# Substitutions in a nanobody directed at a Marinomonas plasmid stabilization protein

The target was a plasmid stabilization system protein from Marinomonas, possibly a single domain of it.

Target sequence: MGSTAYGAECSDKKSMEVADEYSQALMNGEVFKRAKVLKRHHPSKRKEVASYIKAGDLYYTIYTLVSNDCVAHMIKRTKGRY

Starting nanobody (VHH): QVQLQESGGGLVQAGGSLRLSCAASGSLSSIESMGWYRQAPGKQRELVAAIFSNGNTLYANSVKGRFTISRDNAANTVYLQMNSLKPEDTAVYYCNVLSLDEDDYAIVYWGQGTQVTVSS

Co-folded model of the target and the binder:
């Protein structure tokens, strides 16, 4: 479920949703491919998520760290590719 | 390197307003976002609002409609206008700046924090 108990981890589904929301705002773009959870950290329960964003004519991968409270922030982005 | 100067916190009655400011100085050409996080005692730090270099904004659901983030590009200053304040908004508010290094890794800068206390 998307209702995260406080102190529990953010679900994969919710993590991908918040990562995509953050990444779309960051790039002023739209998702073109489903996000992917790349790493799961213990004991922090943080997740590293890849979001795939098209902005203008370019395609980007945005890597975010999503906290157990489902808050995303960017770690890295790729150069844009055609 | 980036230096952050926060101001505007304080004590206010419920229903009142405050405006937080955070001035960024230093090498600012690569700033990708500026924003505000808050941390109440015994809780994890949470996003309140962010404004990105493209002008887009992102708000926590708990503050939508009450708080407004804005940026003065000429002054490299981010503001948080906080209206209709509730006791639940009591926290230390931290300014946050995200920039990119040469390899597009994020470099994160934090302010010292400013206390906001909302009394009932």
């Amino acid at each position: 479920m998307g209702s995260t108990a406080y102190g529990a981890e953010c679900s994969d589904k919710k993590s991908m949703e918040v990562a995509d929301e953050y990444s779309q705002a960051l790039m002023n773009g739209e998702v073109f491919k489903r996000a992917k959870v790349l790493k799961r950290h213990h004991p922090s329960k943080r997740k590293e998520v890849a979001s795939y964003i098209k902005a203008g004519d370019l395609y980007y991968t945005i890597y975010t760290l999503v906290s157990n409270d489902c808050v995303a922030h960017m770690i890295k982005r790729t150069k844009g590719r055609y | 390197q980036v230096q952050l100067q926060e101001s505007g916190g304080g004590l206010v009655q419920a229903g009142g307003s405050l405006r937080l400011s955070c001035a960024a100085s230093g090498s600012l050409s690569s700033i990708e976002s500026m924003g505000w996080y808050r941390q109440a005692p015994g809780k994890q730090r949470e996003l309140v609002a962010a404004i990105f270099s493209n002008g887009n904004t992102l708000y926590a659901n708990s503050v939508k409609g009450r708080f407004t983030i804005s940026r003065d590009n000429a002054a490299n200053t981010v503001y948080l206008q906080m209206n209709s304040l509730k006791p639940e908004d009591t926290a230390v508010y931290y300014c946050n700046v995200l920039s990119l290094d040469e390899d597009d890794y994020a470099i994160v800068y934090w302010g010292q924090g400013t206390q906001v206390t909302v009394s009932s």

The site combined a helical patch of the target (E21, Y22 and A25 to M27, followed by the loop residue N28) with a strand running from V71 to R77 and the loop holding K79. The nanobody's CDR2 faced the helix, and its CDR3 lay along the strand. Numbering is sequential along each chain and follows no antibody scheme.

All structures and outcomes described here were computed, and none was measured in the laboratory. Each design was made from, and compared with, the best one so far, called the template.

## 1. F52L, L58T and A106L

Three binder residues changed together. In CDR2, F52 had rested against target Y22, A25 and L26, and L58 against target E21 and Y22. In CDR3, A106 had touched target M74 and I75, forming a backbone hydrogen bond with the latter. The design was predicted to bind far worse. It had no reliable pose, and the loss could not be assigned to any one substitution.

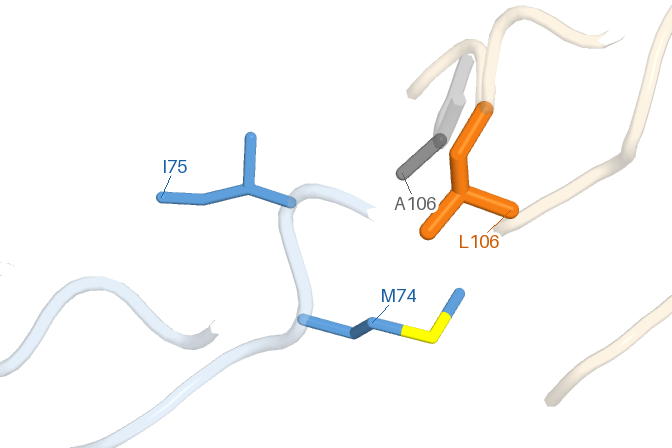
A106L, overlaid on the earlier design's pose near target M74 and I75, with the old side chain in gray, the new one in orange and target residues in blue. In every panel, a dashed line is a polar contact in that particular model; the text follows the consensus of the predictions, so the two can differ.

## 2. F52V

Valine replaced the binder's F52, whose ring had covered target Y22, A25 and L26. The modelled interface deteriorated sharply, and the nanobody could not be placed with confidence. Valine is hydrophobic but short, and probably could not span this helical patch.

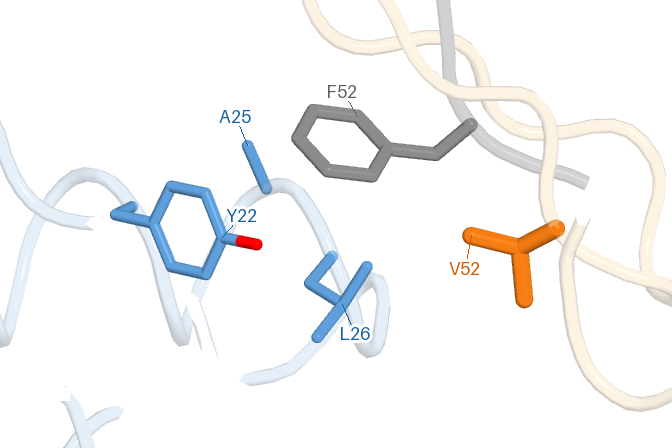
F52V beside target Y22, A25 and L26.

## 3. A106I

Isoleucine replaced the binder's A106, which sat against target M74 and I75. This was expected to reduce affinity greatly. No dependable pose emerged, perhaps because a branched side chain was too bulky where the two backbones came close enough to hydrogen-bond.

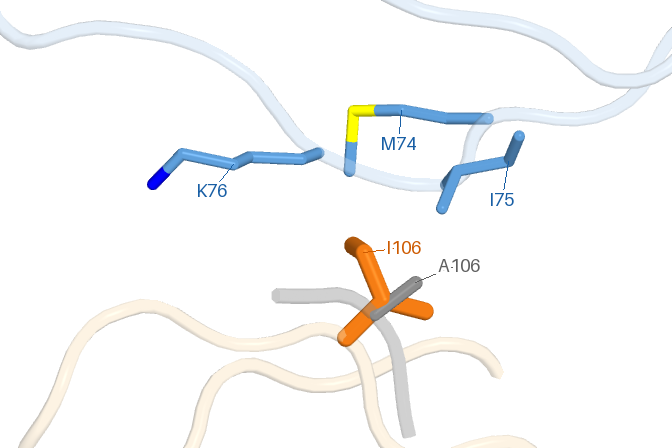
A106I, overlaid on the earlier design's pose near target M74, I75 and K76.

## 4. F52W

The binder's F52, in contact with target Y22, A25 and L26, was enlarged to tryptophan. The modelled interaction became much weaker, and the binding geometry was uncertain. Aromatic character alone appeared insufficient, since the larger indole may not have fitted the space.

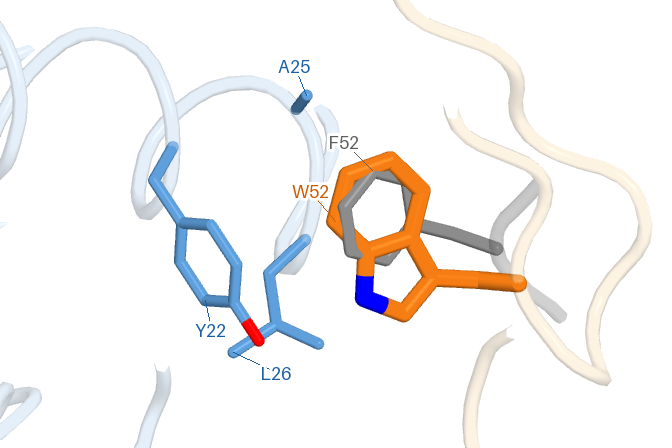
F52W with target Y22, A25 and L26.

## 5. N54R

In CDR2, N54 had hydrogen-bonded to the backbone of target A25 and L26 before being changed to arginine. The design was predicted to bind better and became the template. R54 gave up those bonds and lay against target M27 and N28. Its longer side chain plausibly covered enough surface at the end of the helix to offset the nearby positive charge of target R77.

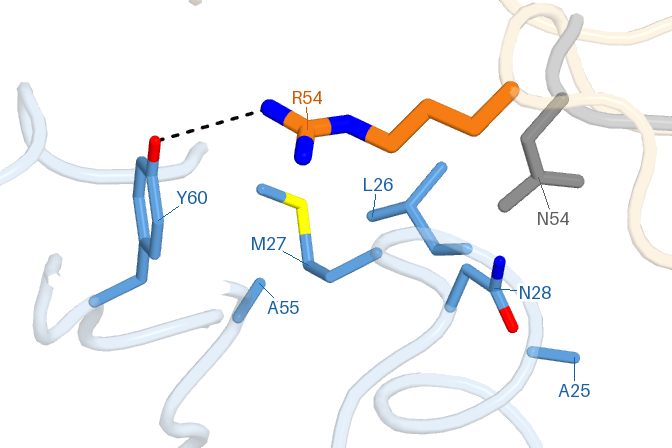
N54R near target A25 to N28, A55 and Y60.

## 6. L58Y, L98F and D103G

The binder's L58 had touched target E21, Y22 and A25, its L98 had touched target M74, and its D103 had made a backbone hydrogen bond to target K76. With all three replaced, the modelled interface deteriorated severely and no pose was well defined. The larger rings may have crowded the interface, or glycine may have loosened CDR3, but these effects were not separated.

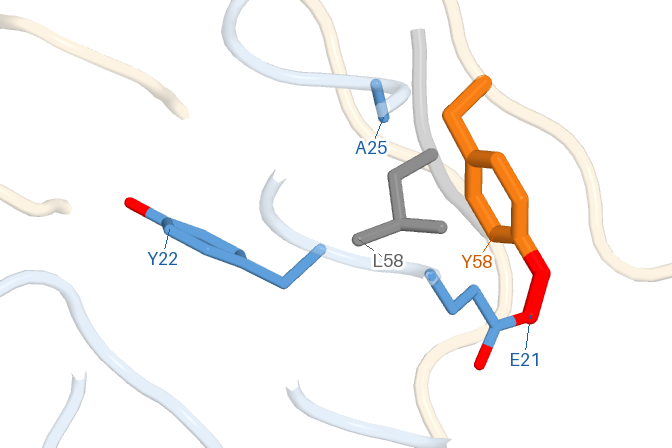
L58Y beside target E21, Y22 and A25.

## 7. F52L

Leucine was tested alone in place of the binder's F52, which lay on target Y22, A25 and L26. The design was predicted to bind much worse and lacked a credible docked arrangement. Although longer than valine, leucine presumably could not reproduce the flat face of the phenyl ring.

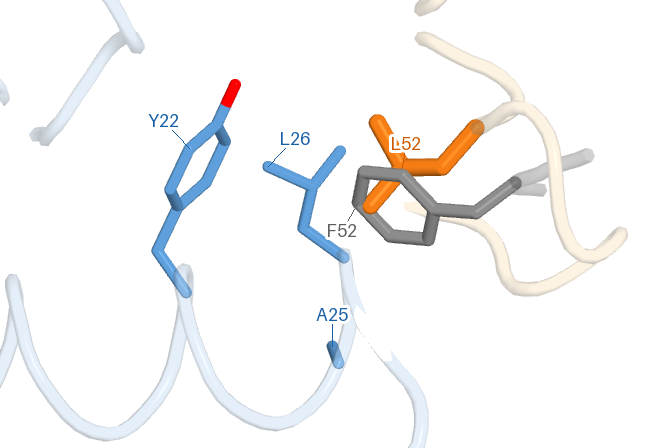
F52L facing target Y22, A25 and L26.

## 8. F52V, L100R and Y105F

F52V again removed the ring from the target helix. It was combined with CDR3 substitutions at L100, which had contacted target M74 and R77, and at Y105, which had contacted target K76. The modelled interaction weakened greatly, leaving no trustworthy pose. F52V had done as much alone in design 2, so little could be inferred about the other two.

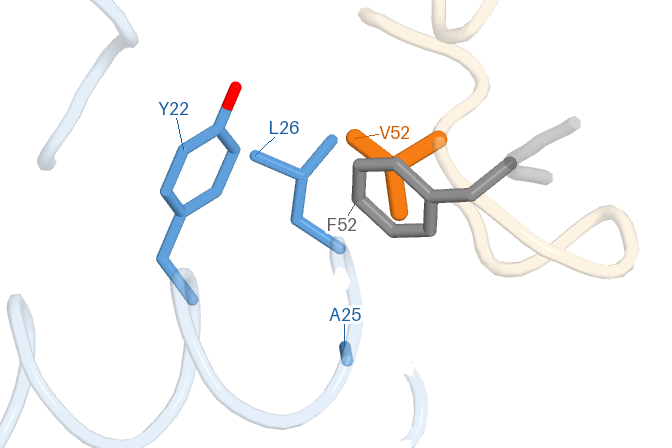
F52V against target Y22, A25 and L26.

## 9. Y105F

This substitution removed the hydroxyl from the binder's Y105, whose ring rested on target K76. Predicted binding was essentially unchanged, and the template was kept. F105 made the same contact, suggesting that the hydroxyl contributed little.

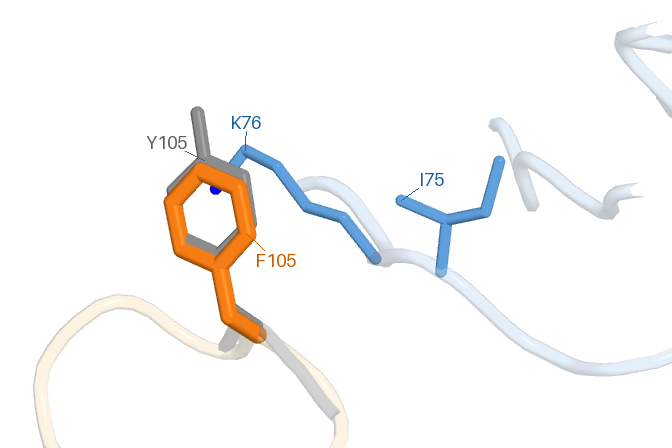
Y105F near target I75 and K76.

## 10. N56I, T57S and Y105W

The binder's N56 had touched target A25 and N28 and hydrogen-bonded to the A25 backbone. Its neighbor T57 had only grazed target A25, while Y105 lay on target K76. Together, the three substitutions were expected to enhance affinity, and all were carried into the new template.

I56 kept both contacts without the hydrogen bond, S57 made no persistent contact, and W105 reached target I75 as well as K76. The binder's R54 also gained a backbone hydrogen bond to target N28. Better nonpolar packing was a possible cause, but this design could not show which substitution mattered.

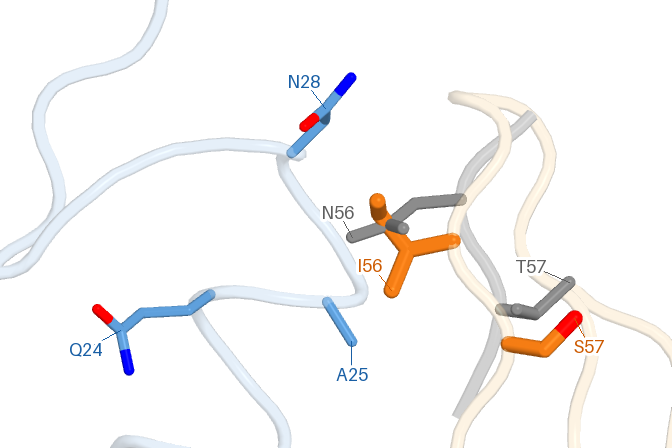
N56I and T57S beside target Q24, A25 and N28.

## 11. W105Y

The binder's W105, touching target I75 and K76, was returned to tyrosine. The modelled interaction stayed about as strong, and W105 was retained. Y105 touched only K76, so the extra contact appeared dispensable. The gain in design 10 therefore more likely came from N56I, T57S or both.

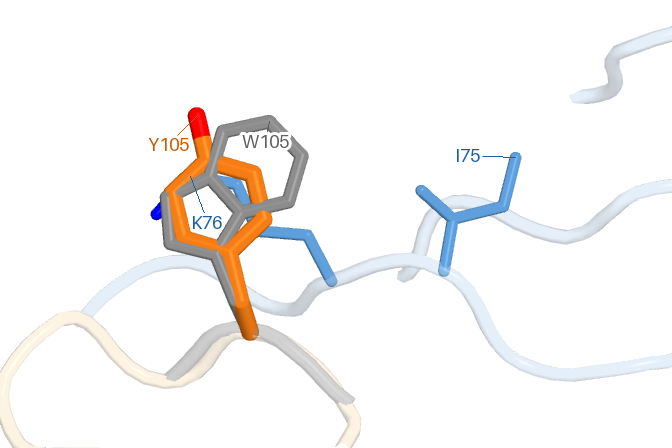
W105Y with target I75 and K76.

## 12. F52W

Tryptophan was tried again at binder position 52, where phenylalanine still contacted target Y22, A25 and L26. A large reduction in affinity was predicted. This time a pose was obtained, and W52 touched the same residues. However, the binder's R54 lost its contact with target M27 and its backbone hydrogen bond to N28, and moved away from R77. The larger ring may have displaced this part of CDR2.

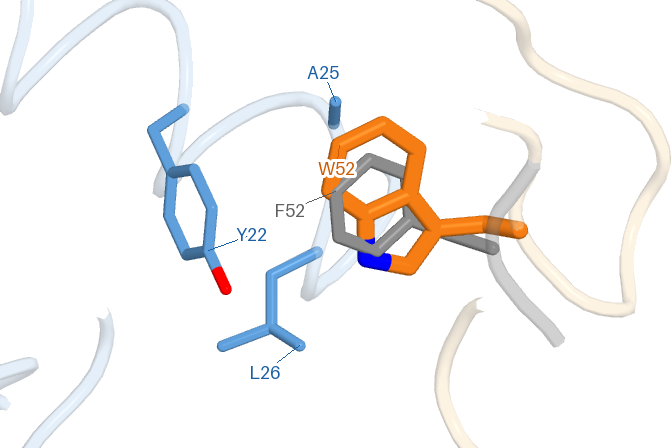
F52W against target Y22, A25 and L26.

## 13. L100M

Methionine replaced the binder's L100, which had packed against target M74 and R77. The design was predicted to bind worse. M100 kept only the M74 contact. The binder's D104 also lost its packing and salt bridge with target R77, and its E102 lost a backbone hydrogen bond to target K79. Branched leucine may have held R77 and the adjoining CDR3 residues in place better than flexible methionine did.

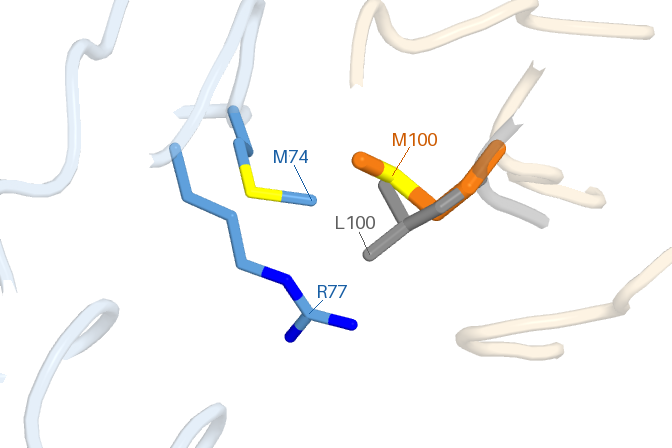
L100M near target M74 and R77.

## 14. A106Y

The binder's A106, adjoining target M74 and I75, became tyrosine. The modelled interface deteriorated markedly. Y106 preserved the backbone bond to target I75, touched M74, K76 and R77, and hydrogen-bonded to R77. Meanwhile, the binder's L100 lost both target contacts, and its R54 no longer lay against target N28. The ring seemed to gain its contacts by displacing more useful ones, consistent with the limited room suggested by A106I.

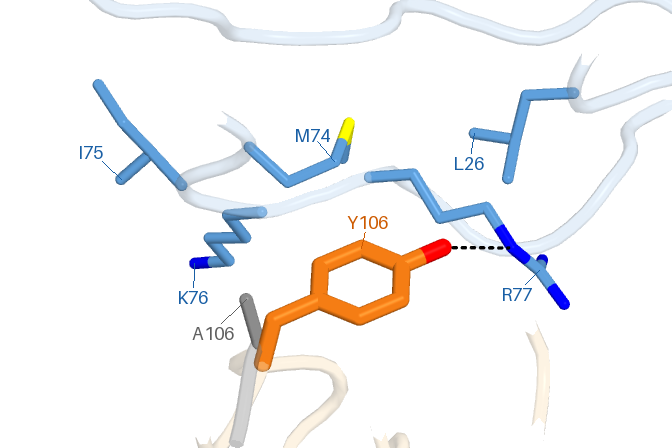
A106Y among target L26 and M74 to R77.

## 15. D104Y

The binder's D104 had touched target R77 and K79, formed salt bridges with both, and shared a backbone hydrogen bond with R77. With tyrosine in its place, the modelled interaction got stronger, and this design became the template.

Y104 kept the backbone bond and both packing contacts. Its salt bridges were gone, as were the one from binder E32 to target R77 and the backbone bond from binder E102 to target K79. Exposed salt bridges often contribute little because water competes for the charges, and a ring lying along the long arginine and lysine side chains may have been worth more.

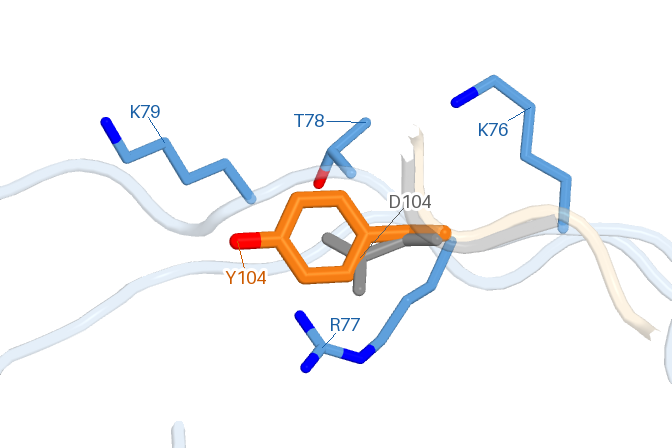
D104Y beside target K76, R77, T78 and K79.

## 16. R54V

Valine replaced the binder's R54, which by now lay on target M27 and N28, hydrogen-bonded to the M27 backbone and made a backbone bond to N28. This was expected to reduce affinity substantially. V54 still touched both residues but made neither bond. Relief from the like charge of target R77 apparently could not compensate for losing reach and a hydrogen-bond donor.

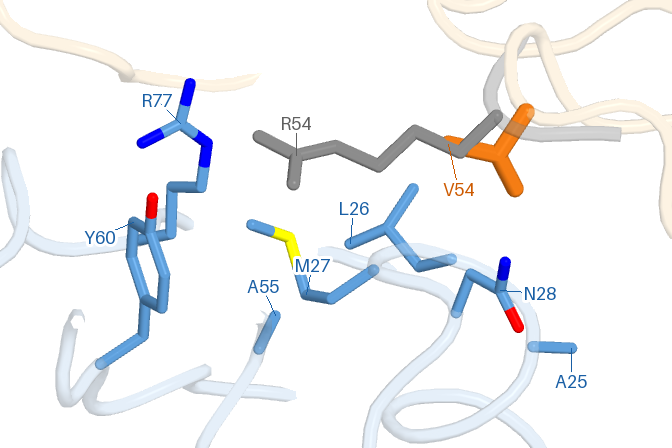
R54V near target A25 to N28, A55, Y60 and R77.

## 17. R54N

The binder's R54, engaged with target M27 and N28, was reverted to asparagine. The design was predicted to bind worse, though the loss was smaller than with valine. N54 restored the bonds to the backbone of target A25 and L26 and touched N28, but missed M27. The position thus seemed to favor a donor for the target backbone, preferably a long one.

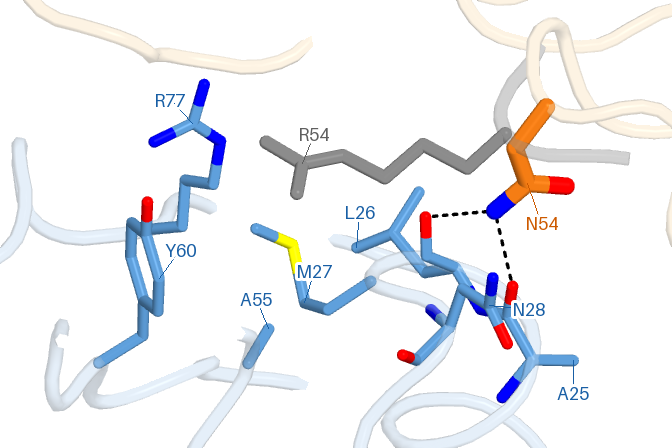
R54N near target A25 to N28, A55, Y60 and R77.

## 18. I56V

The binder's I56, resting on target A25 and N28, was shortened to valine. The modelled interface neither improved nor deteriorated appreciably, and I56 stayed in the template. V56 kept both contacts, so the extra carbon of isoleucine was probably unnecessary.

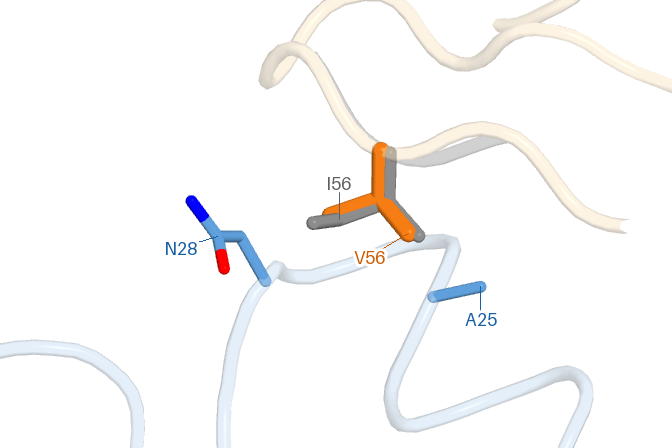
I56V with target A25 and N28.

## 19. F52Q, I56M and A106W

These substitutions changed the binder's F52 (on target Y22, A25 and L26), I56 (on target A25 and N28) and A106 (on target M74 and I75). Predicted binding was far worse, and the pose was unresolved. Losing the phenyl ring and enlarging residue 106 both resembled earlier unfavorable changes, although neither was isolated here and the effect of I56M remained unknown.

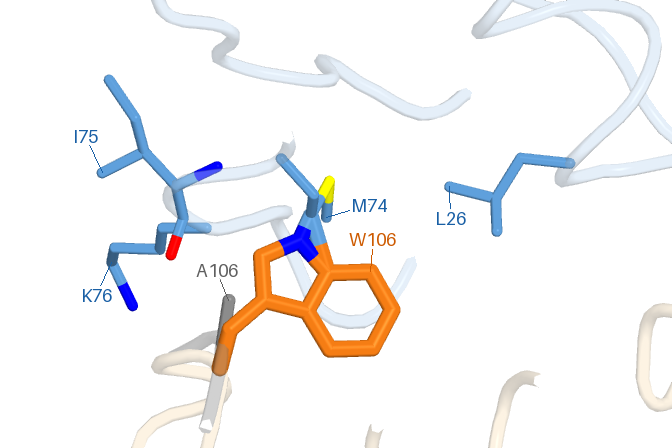
A106W near target L26, M74, I75 and K76.

## The best design and what the predictions favored

Design 15 was the best overall, carrying N54R, N56I, T57S, D104Y and Y105W. It was predicted to bind far better than the starting nanobody, with a confidently modelled interface. The binder's framework also took part: Y37 touched target H73, while Q44 touched target D69 and hydrogen-bonded to N68.

Final sequence: QVQLQESGGGLVQAGGSLRLSCAASGSLSSIESMGWYRQAPGKQRELVAAIFSRGISLYANSVKGRFTISRDNAANTVYLQMNSLKPEDTAVYYCNVLSLDEDYWAIVYWGQGTQVTVSS

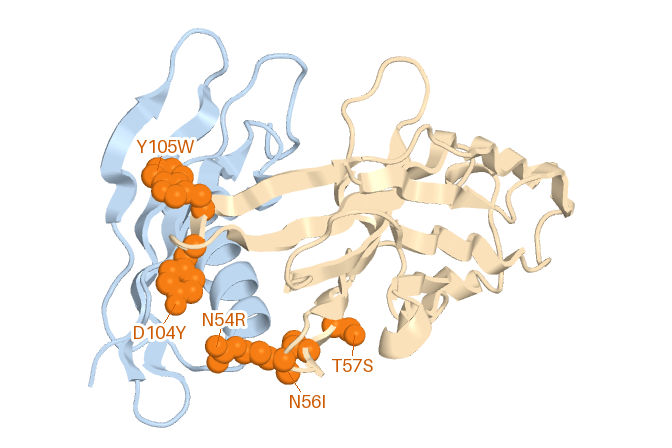
The final complex, with the target in pale blue, the binder in pale orange and side chains that differ from the start as orange spheres.

At the target helix, the predictions favored phenylalanine at binder position 52, covering Y22, A25 and L26. Position 54 did best with arginine, which reached target M27 and N28 and offered hydrogen bonds. Isoleucine and valine served about equally at 56. L58 and L98 supplied nonpolar contacts with the helix and strand, respectively, but were never varied alone.

Along the target strand, the predictions favored a CDR3 with backbone hydrogen bonds from positions 103, 104 and 106 to target K76, R77 and I75. Leucine suited 100, and small alanine suited 106. Tyrosine outperformed aspartate at 104 despite the positive target residues beside it, while tyrosine, phenylalanine and tryptophan were all tolerated at 105.

The changes to avoid, according to the models, were smaller aliphatic residues or tryptophan at 52, short side chains at 54 (especially nonpolar valine), methionine at 100, and bulky residues at 106.